# Nanobody mutations against an AraC-type DNA-binding protein

The target was an AraC-type DNA-binding protein from Paenibacillus.

Target sequence: MLMTLMRETGLLQEESASVPGGNVPESPAMLRAKKYLDHHYKDRITLDTLQDISGISKFHLIRMFTETYHLAPHAYQNLLRINYAKEQLLQGKTSADVAAESGFYDQSHFTRAFAGCVGTTPLRYAKAASS

Starting nanobody, numbered sequentially along the chain: QVQLQESGGGLVEAGGSLRLSCLGSGLGANIDDRGWFRQAPGKEREFVASISRDGGKTNYADSVKGRFTISRDNAKNTVYLQMSSLKPEDTAVYYCAGLDDDQGIVWGQGTQVTVSS

A model of the two together, with the target as the first chain:
């Protein structure tokens, strides 16, 4: 997945980050934030919550998370939601049900986010996979 | 979504003062922390100051402590940076920043501050 690939390339430090293959170790604070997102991505997650989990300020949290994972926390959460949605669509669930179950506010937001990440609409994705 | 616009930059003599303003639009701009960053030519953008949602907690870079004061007026959707005892080293483009649960860090377009010796 894109997040895993970006993390494995390690493009975060000024000098070392210019070298594509370098690994940047996850700090304990970043790992706590990532694990929380991994387990709660369907819920609304506030920056207050991530600050409490990580133990660092909100501005530093977002900058460090982006440097470590090459996505802001909200973008990472949406990626998790979209990956869940892909699995549900392949199982035959409707786009409306999948949007709600994935944690999106409404179907329009879900459709736009899904198309931006996957490259096709949820309806077309489900139809191509099950037809 | 959230948009930020800085104003108040300009040319000032060393030892002088300026007040920067950052007007936010959109519902998320006032709910969370706001801040100021700056970028001198050829340098990385660096943290200057931040203020919590309710205004009760502030943070400052060591280089500006005692000289700069951040404040916010949530009724006006505006964050301020009062800069005093300015030095040529403070010359930079100053960027307003806001935190949004969905977008992460939202940046303004920047306002130039130039401190002449």
């Amino acid at each position: 997945m894109l997040m895993t690939l970006m993390r494995e390339t390690g493009l975060l430090q000024e000098e070392s980050a210019s070298v594509p293959g370098g690994n940047v170790p996850e700090s304990p604070a970043m790992l706590r934030a990532k694990k929380y997102l991994d387990h709660h991505y369907k819920d609304r997650i506030t920056l207050d919550t991530l600050q409490d989990i990580s133990g660092i300020s909100k501005f530093h949290l977002i900058r460090m998370f982006t440097e470590t994972y090459h996505l802001a926390p909200h973008a990472y959460q949406n990626l998790l939601r979209i990956n869940y949605a892909k699995e549900q669509l392949l199982q035959g669930k409707t786009s409306a049900d999948v949007a709600a179950e994935s944690g999106f506010y409404d179907q329009s937001h879900f459709t736009r986010a899904f198309a931006g990440c996957v490259g096709t609409t949820p309806l077309r994705y489900a139809k191509a996979a099950s037809s | 979504q959230v948009q930020l616009q800085e104003s108040g930059g300009g040319l000032v003599e060393a030892g002088g003062s300026l007040r920067l303003s950052c007007l936010g639009s959109g519902l998320g701009a006032n709910i969370d922390d706001r801040g100021w960053f700056r970028q001198a030519p050829g340098k990385e953008r660096e943290f200057v100051a931040s203020i919590s949602r309710d205004g009760g907690k502030t943070n400052y870079a060591d280089s500006v402590k005692g000289r700069f004061t951040i404040s916010r007026d949530n009724a006006k959707n505006t964050v301020y940076l009062q800069m005093s005892s300015l030095k040529p080293e403070d010359t930079a483009v100053y960027y307003c920043a806001g935190l949004d649960d969905d977008q992460g860090i939202v940046w303004g377009q920047g306002t130039q501050v130039t401190v002449s010796s």

All structures and binding effects described here were computed, and none was measured.

## Round 1: Q103H

Q103H was predicted to leave binding about the same. Both side chains at this CDR3 position only grazed target H74. Binder D101 lost its salt bridge to target R44 at no evident cost, and the starting design remained the parent sequence.

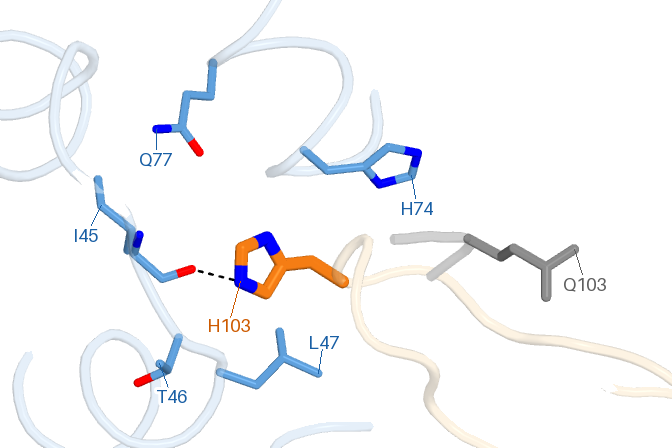
Q103H near target L47 and H74, with the old side chain gray, the new one orange and target residues blue. Throughout, dashed lines are the polar contacts of just the one model drawn; a bond that most other predictions lack is treated as absent in the text.

## Round 2: D33M

D33M was computed to be strongly unfavorable and was dropped. In CDR1, aspartate had rested against target K58 and F59 and formed a salt bridge with the lysine. The methionine variant could not be placed reliably, which suggested that the charge pair helped anchor the nanobody.

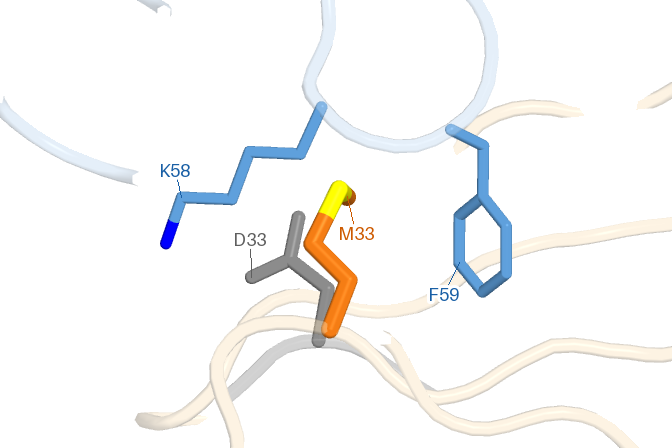
D33M overlaid on the parent pose, with target K58 and F59.

## Round 3: G104E

With G104E, the modelled interaction was essentially unchanged, so the parent sequence stood. The CDR3 glycine had skimmed target I62 and H74, whereas glutamate brushed A72. Binder Q103 gained contact with target L47, perhaps offsetting the loss of the D101 salt bridge and of binder D102's hydrogen bond to the target H74 backbone.

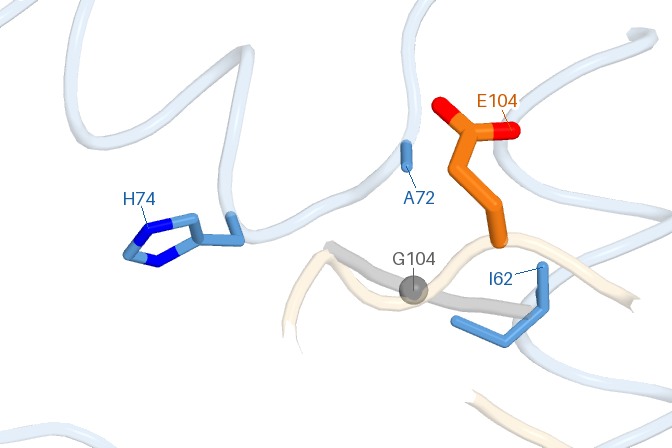
G104E beside target I62, A72 and H74.

## Round 4: D33T

D33T was expected to reduce affinity sharply and was discarded. Threonine is small and polar but cannot form a salt bridge with target K58, and again no reliable pose emerged. The missing charge seemed a likelier explanation than size.

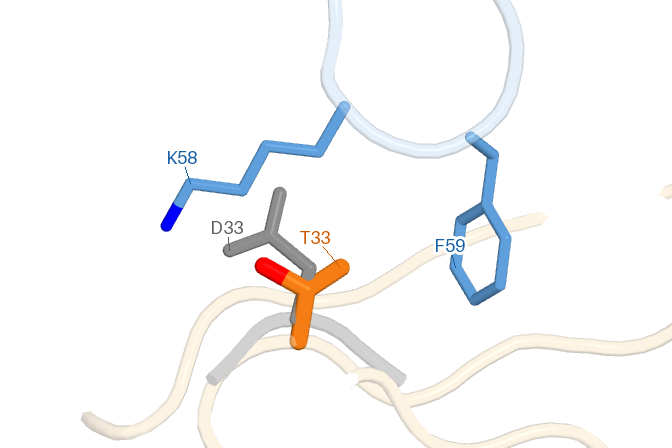
D33T beside target K58 and F59.

## Round 5: D102G

D102G was computed to be roughly neutral and was not kept. The CDR3 aspartate had made a backbone hydrogen bond with target H74, while glycine held no steady contact. The pose shifted and binder D101 again parted from target R44, so neither polar link appeared essential.

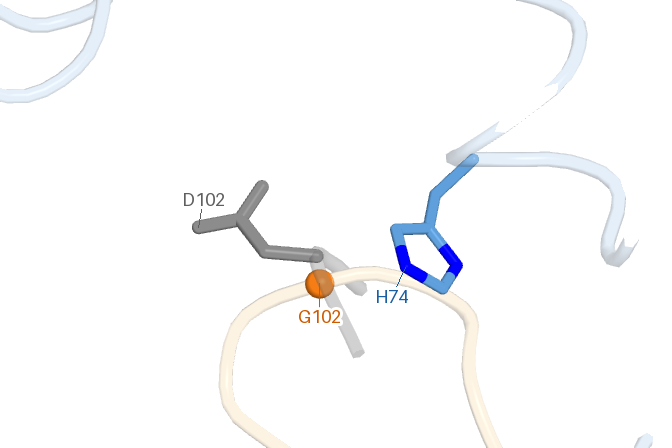
D102G near target H74.

## Round 6: D33L+L99E

D33L+L99E was expected to be a far weaker binder and was set aside. It removed the salt bridge to target K58 and put a charge at CDR3 position 99, where leucine had nestled among target L47, K58, F59 and I62. The pose became uncertain, but earlier replacements of binder D33 had done that alone, leaving the effect of L99E unknown.

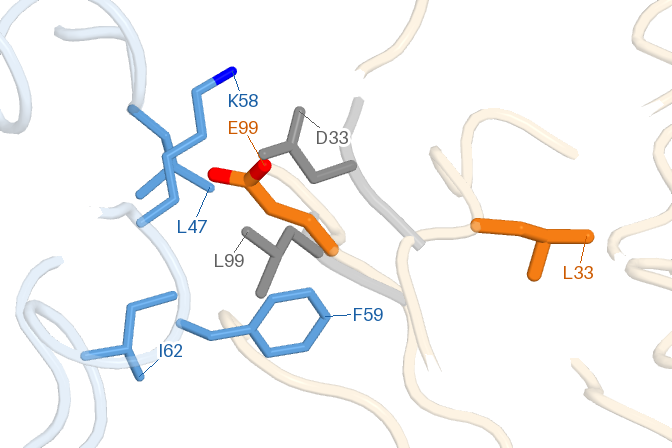
D33L+L99E overlaid on the parent pose, with target L47, K58, F59 and I62.

## Round 7: D101P

D101P was predicted to boost binding and became the parent sequence. In place of the salt bridge to target R44, the CDR3 proline lay against target L47 and H74, and its backbone hydrogen-bonded to that of H74. Its rigid, nonpolar ring may have both shaped the loop and covered the leucine.

The pose also shifted. Binder D102 gave up its hydrogen bond, and binder D32 no longer sat close to target D48, possibly relieving repulsion between the two acids.

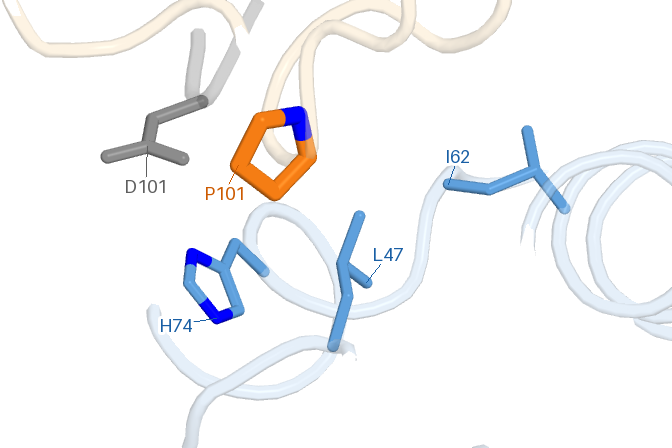
D101P with target L47, I62 and H74, the old binder overlaid on the new pose.

## Round 8: S50D

The modelled interaction got weaker with S50D, which was rejected. Serine and aspartate at this CDR2 position both touched target F59. The contacts alone did not explain the decline, although stripping water from a carboxylate beside a nonpolar ring is generally costly.

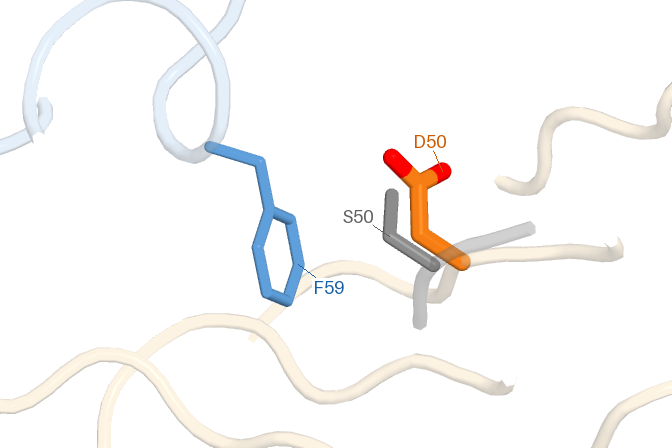
S50D next to target F59.

## Round 9: I105Y

I105Y was predicted to diminish binding greatly and was not retained. The CDR3 isoleucine had fitted against target F59, I62 and R63. Tyrosine kept F59 and R63 and added a hydrogen bond to the F59 backbone, but lost I62. A compact aliphatic group apparently suited this surface better than a long, polar-tipped ring.

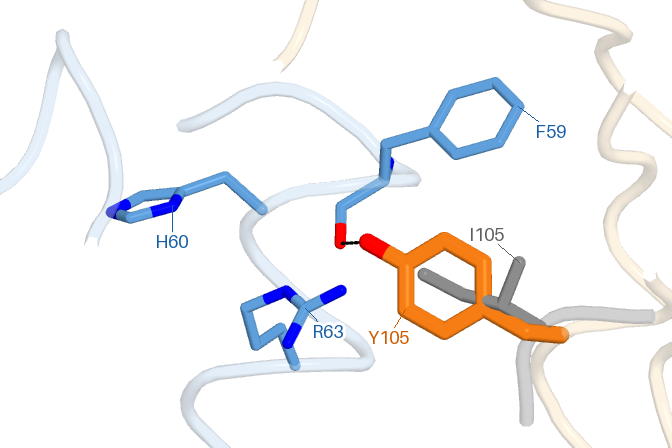
I105Y with target F59, H60 and R63, the old binder overlaid on the new pose.

## Round 10: G98W

G98W made little difference to predicted binding, and the parent sequence stayed. The CDR3 glycine had lightly touched target F59, while tryptophan found no lasting partner and binder A97 lost contact with F59. The added bulk was probably tolerated because it lay outside the interface.

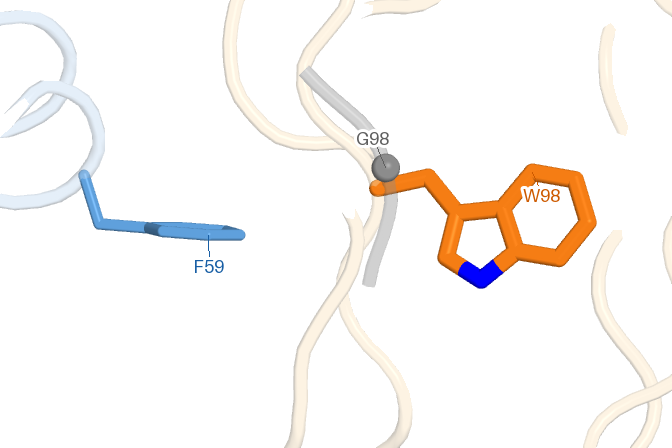
G98W near target F59.

## Round 11: D102Y

D102Y was expected to enhance affinity and joined D101P in the parent sequence. Aspartate by then made only glancing contacts with target A72, H74, A75 and N78. Tyrosine settled against H74, plausibly because a broad aromatic ring offers histidine more surface than a short carboxylate does.

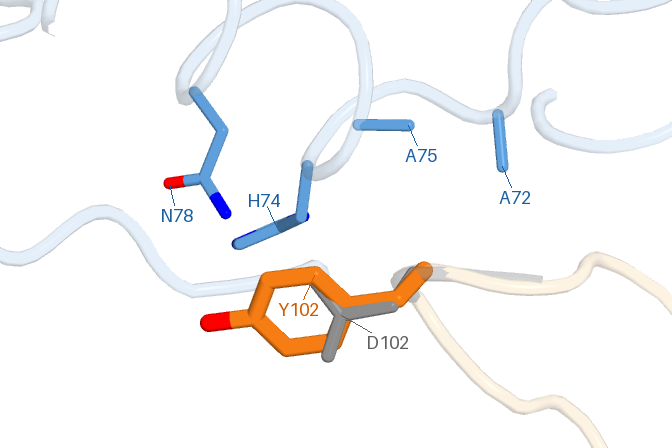
D102Y with target A72, H74, A75 and N78.

## Round 12: L99I+Q103H

L99I+Q103H was computed to be favorable, and both mutations were carried forward. Isoleucine kept leucine's contacts with target K58, F59 and I62 but not L47. Histidine, like glutamine, only brushed target A72, and binder R45 lost a backbone hydrogen bond with target R63.

These contacts did not account for the gain. Q103H had been neutral in an earlier parent sequence, but neither mutation was tested alone in this one.

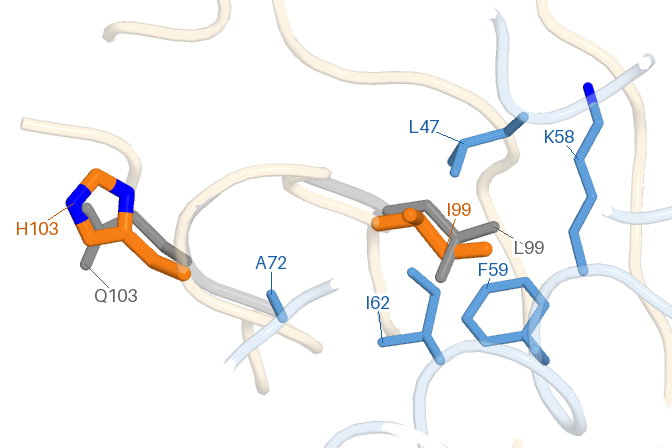
L99I+Q103H with target L47, K58, F59, I62 and A72.

## Round 13: D32W+Y102H

With D32W+Y102H, the modelled interaction got much weaker, and the pair was dropped. The CDR1 aspartate had touched target L47 and formed a salt bridge with K58, whereas tryptophan made no steady contact. Histidine at 102 still lay against target H74. The lost salt bridge was a plausible cause, though the two effects were not separated.

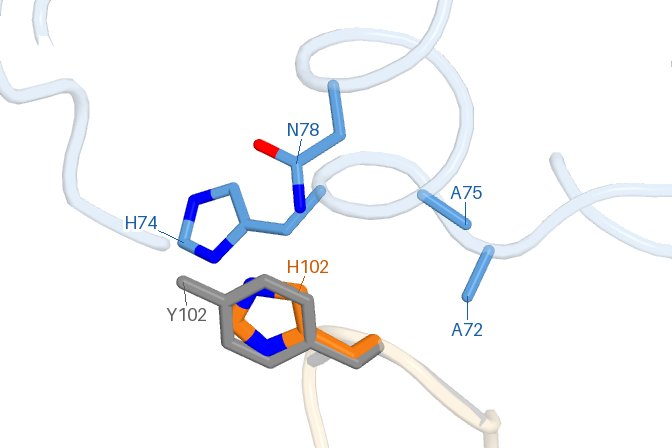
Y102H with target A72, H74, A75 and N78.

## Round 14: D100T+G104A

D100T+G104A was expected to be a weaker binder and was not adopted. Both CDR3 positions lost their faint contacts, 100 with target A72 and 104 with I62 and A72.

Elsewhere, binder H103 gained target L47 and I62, and binder F47 reached target H60. However, binder D32 and P101 both left target L47, and P101 lost its backbone hydrogen bond to H74. Together the mutations may have reshaped the loop.

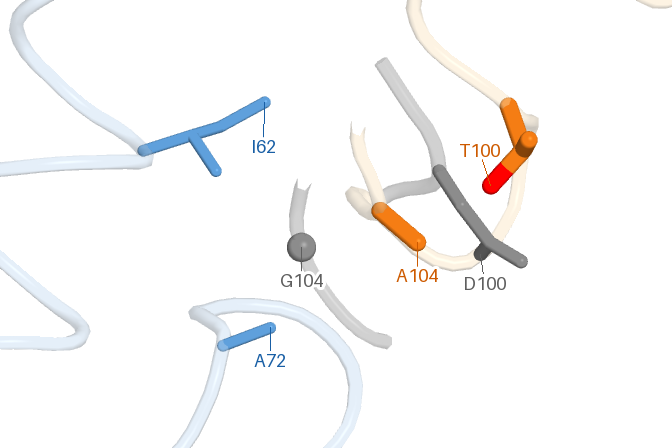
D100T+G104A near target I62 and A72.

## Round 15: G35W

G35W was computed to be highly unfavorable and was discarded. The CDR1 glycine had scarcely reached target F59. Tryptophan pressed against that ring, as did binder W107, but binder S50 and A97 lost it, and binder D32 left target L47. Glycine probably provided the room that F59 needed to sit among its neighbors.

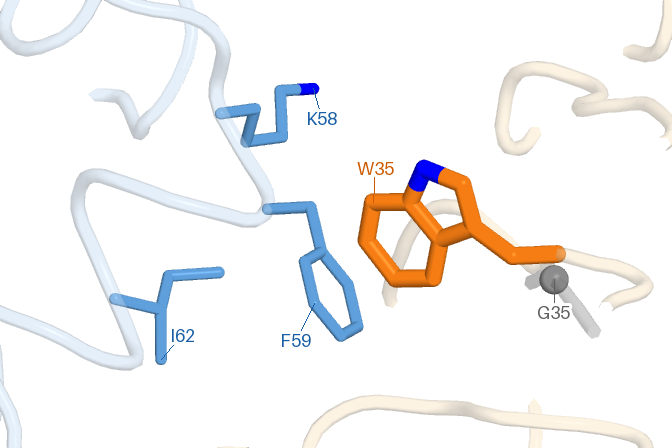
G35W with target K58, F59 and I62.

## Round 16: G98D+Y102K

G98D+Y102K was predicted to diminish binding severely, so the parent sequence was kept. Aspartate at 98 skimmed target F59 as glycine had. Lysine gave up tyrosine's contact with target H74 and merely grazed A72 and A75, while binder D32 lost target L47. Either the missing ring or the new charges could have been responsible.

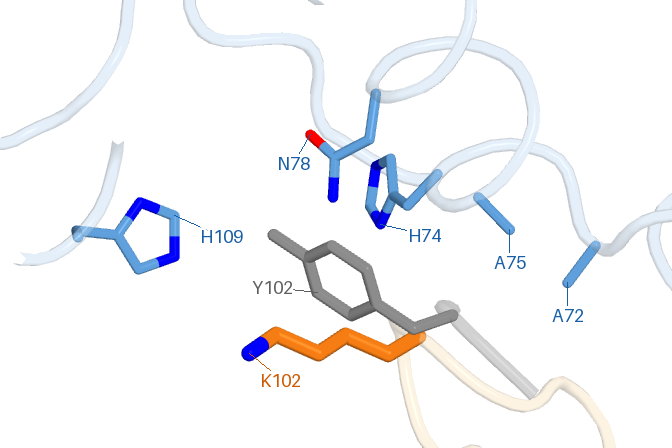
Y102K with target A72, H74, A75, N78 and H109.

## The final design

The best design came from round 12 and carried L99I+D101P+D102Y+Q103H. It was expected to be a far stronger binder than the starting nanobody, and its interface was predicted with confidence.

Final sequence: QVQLQESGGGLVEAGGSLRLSCLGSGLGANIDDRGWFRQAPGKEREFVASISRDGGKTNYADSVKGRFTISRDNAKNTVYLQMSSLKPEDTAVYYCAGIDPYHGIVWGQGTQVTVSS

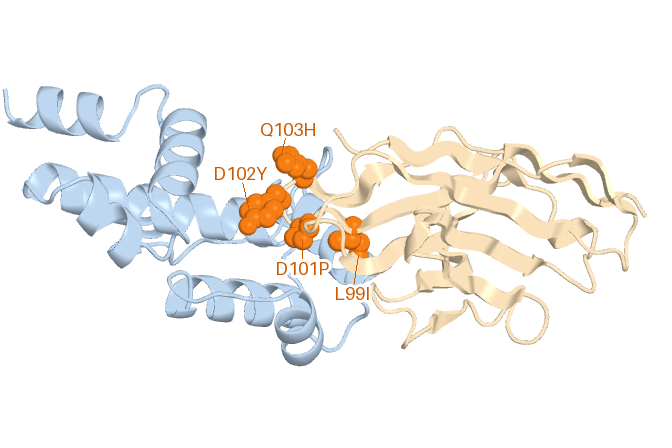
The final complex, with the target pale blue, the binder pale orange and the mutated side chains as orange spheres.

## What the target wanted from a binder

The predictions favored acidic partners for target K58, supplied by binder D32 and D33, with the clearer evidence at 33. Target F59 was best surrounded by binder F37, S50, A97, I99 and I105, with G35 apparently leaving room. The two isoleucines also covered target I62. Around target L47 and H74, the models favored proline at binder 101, with its backbone hydrogen bond to H74, and tyrosine at 102.

The changes to avoid were loss of the acid at binder 33, bulky rings at 35 or 105, and an acid at 50. The salt bridge to target R44 appeared dispensable, and a new contact was no guarantee of better predicted binding when it displaced existing packing.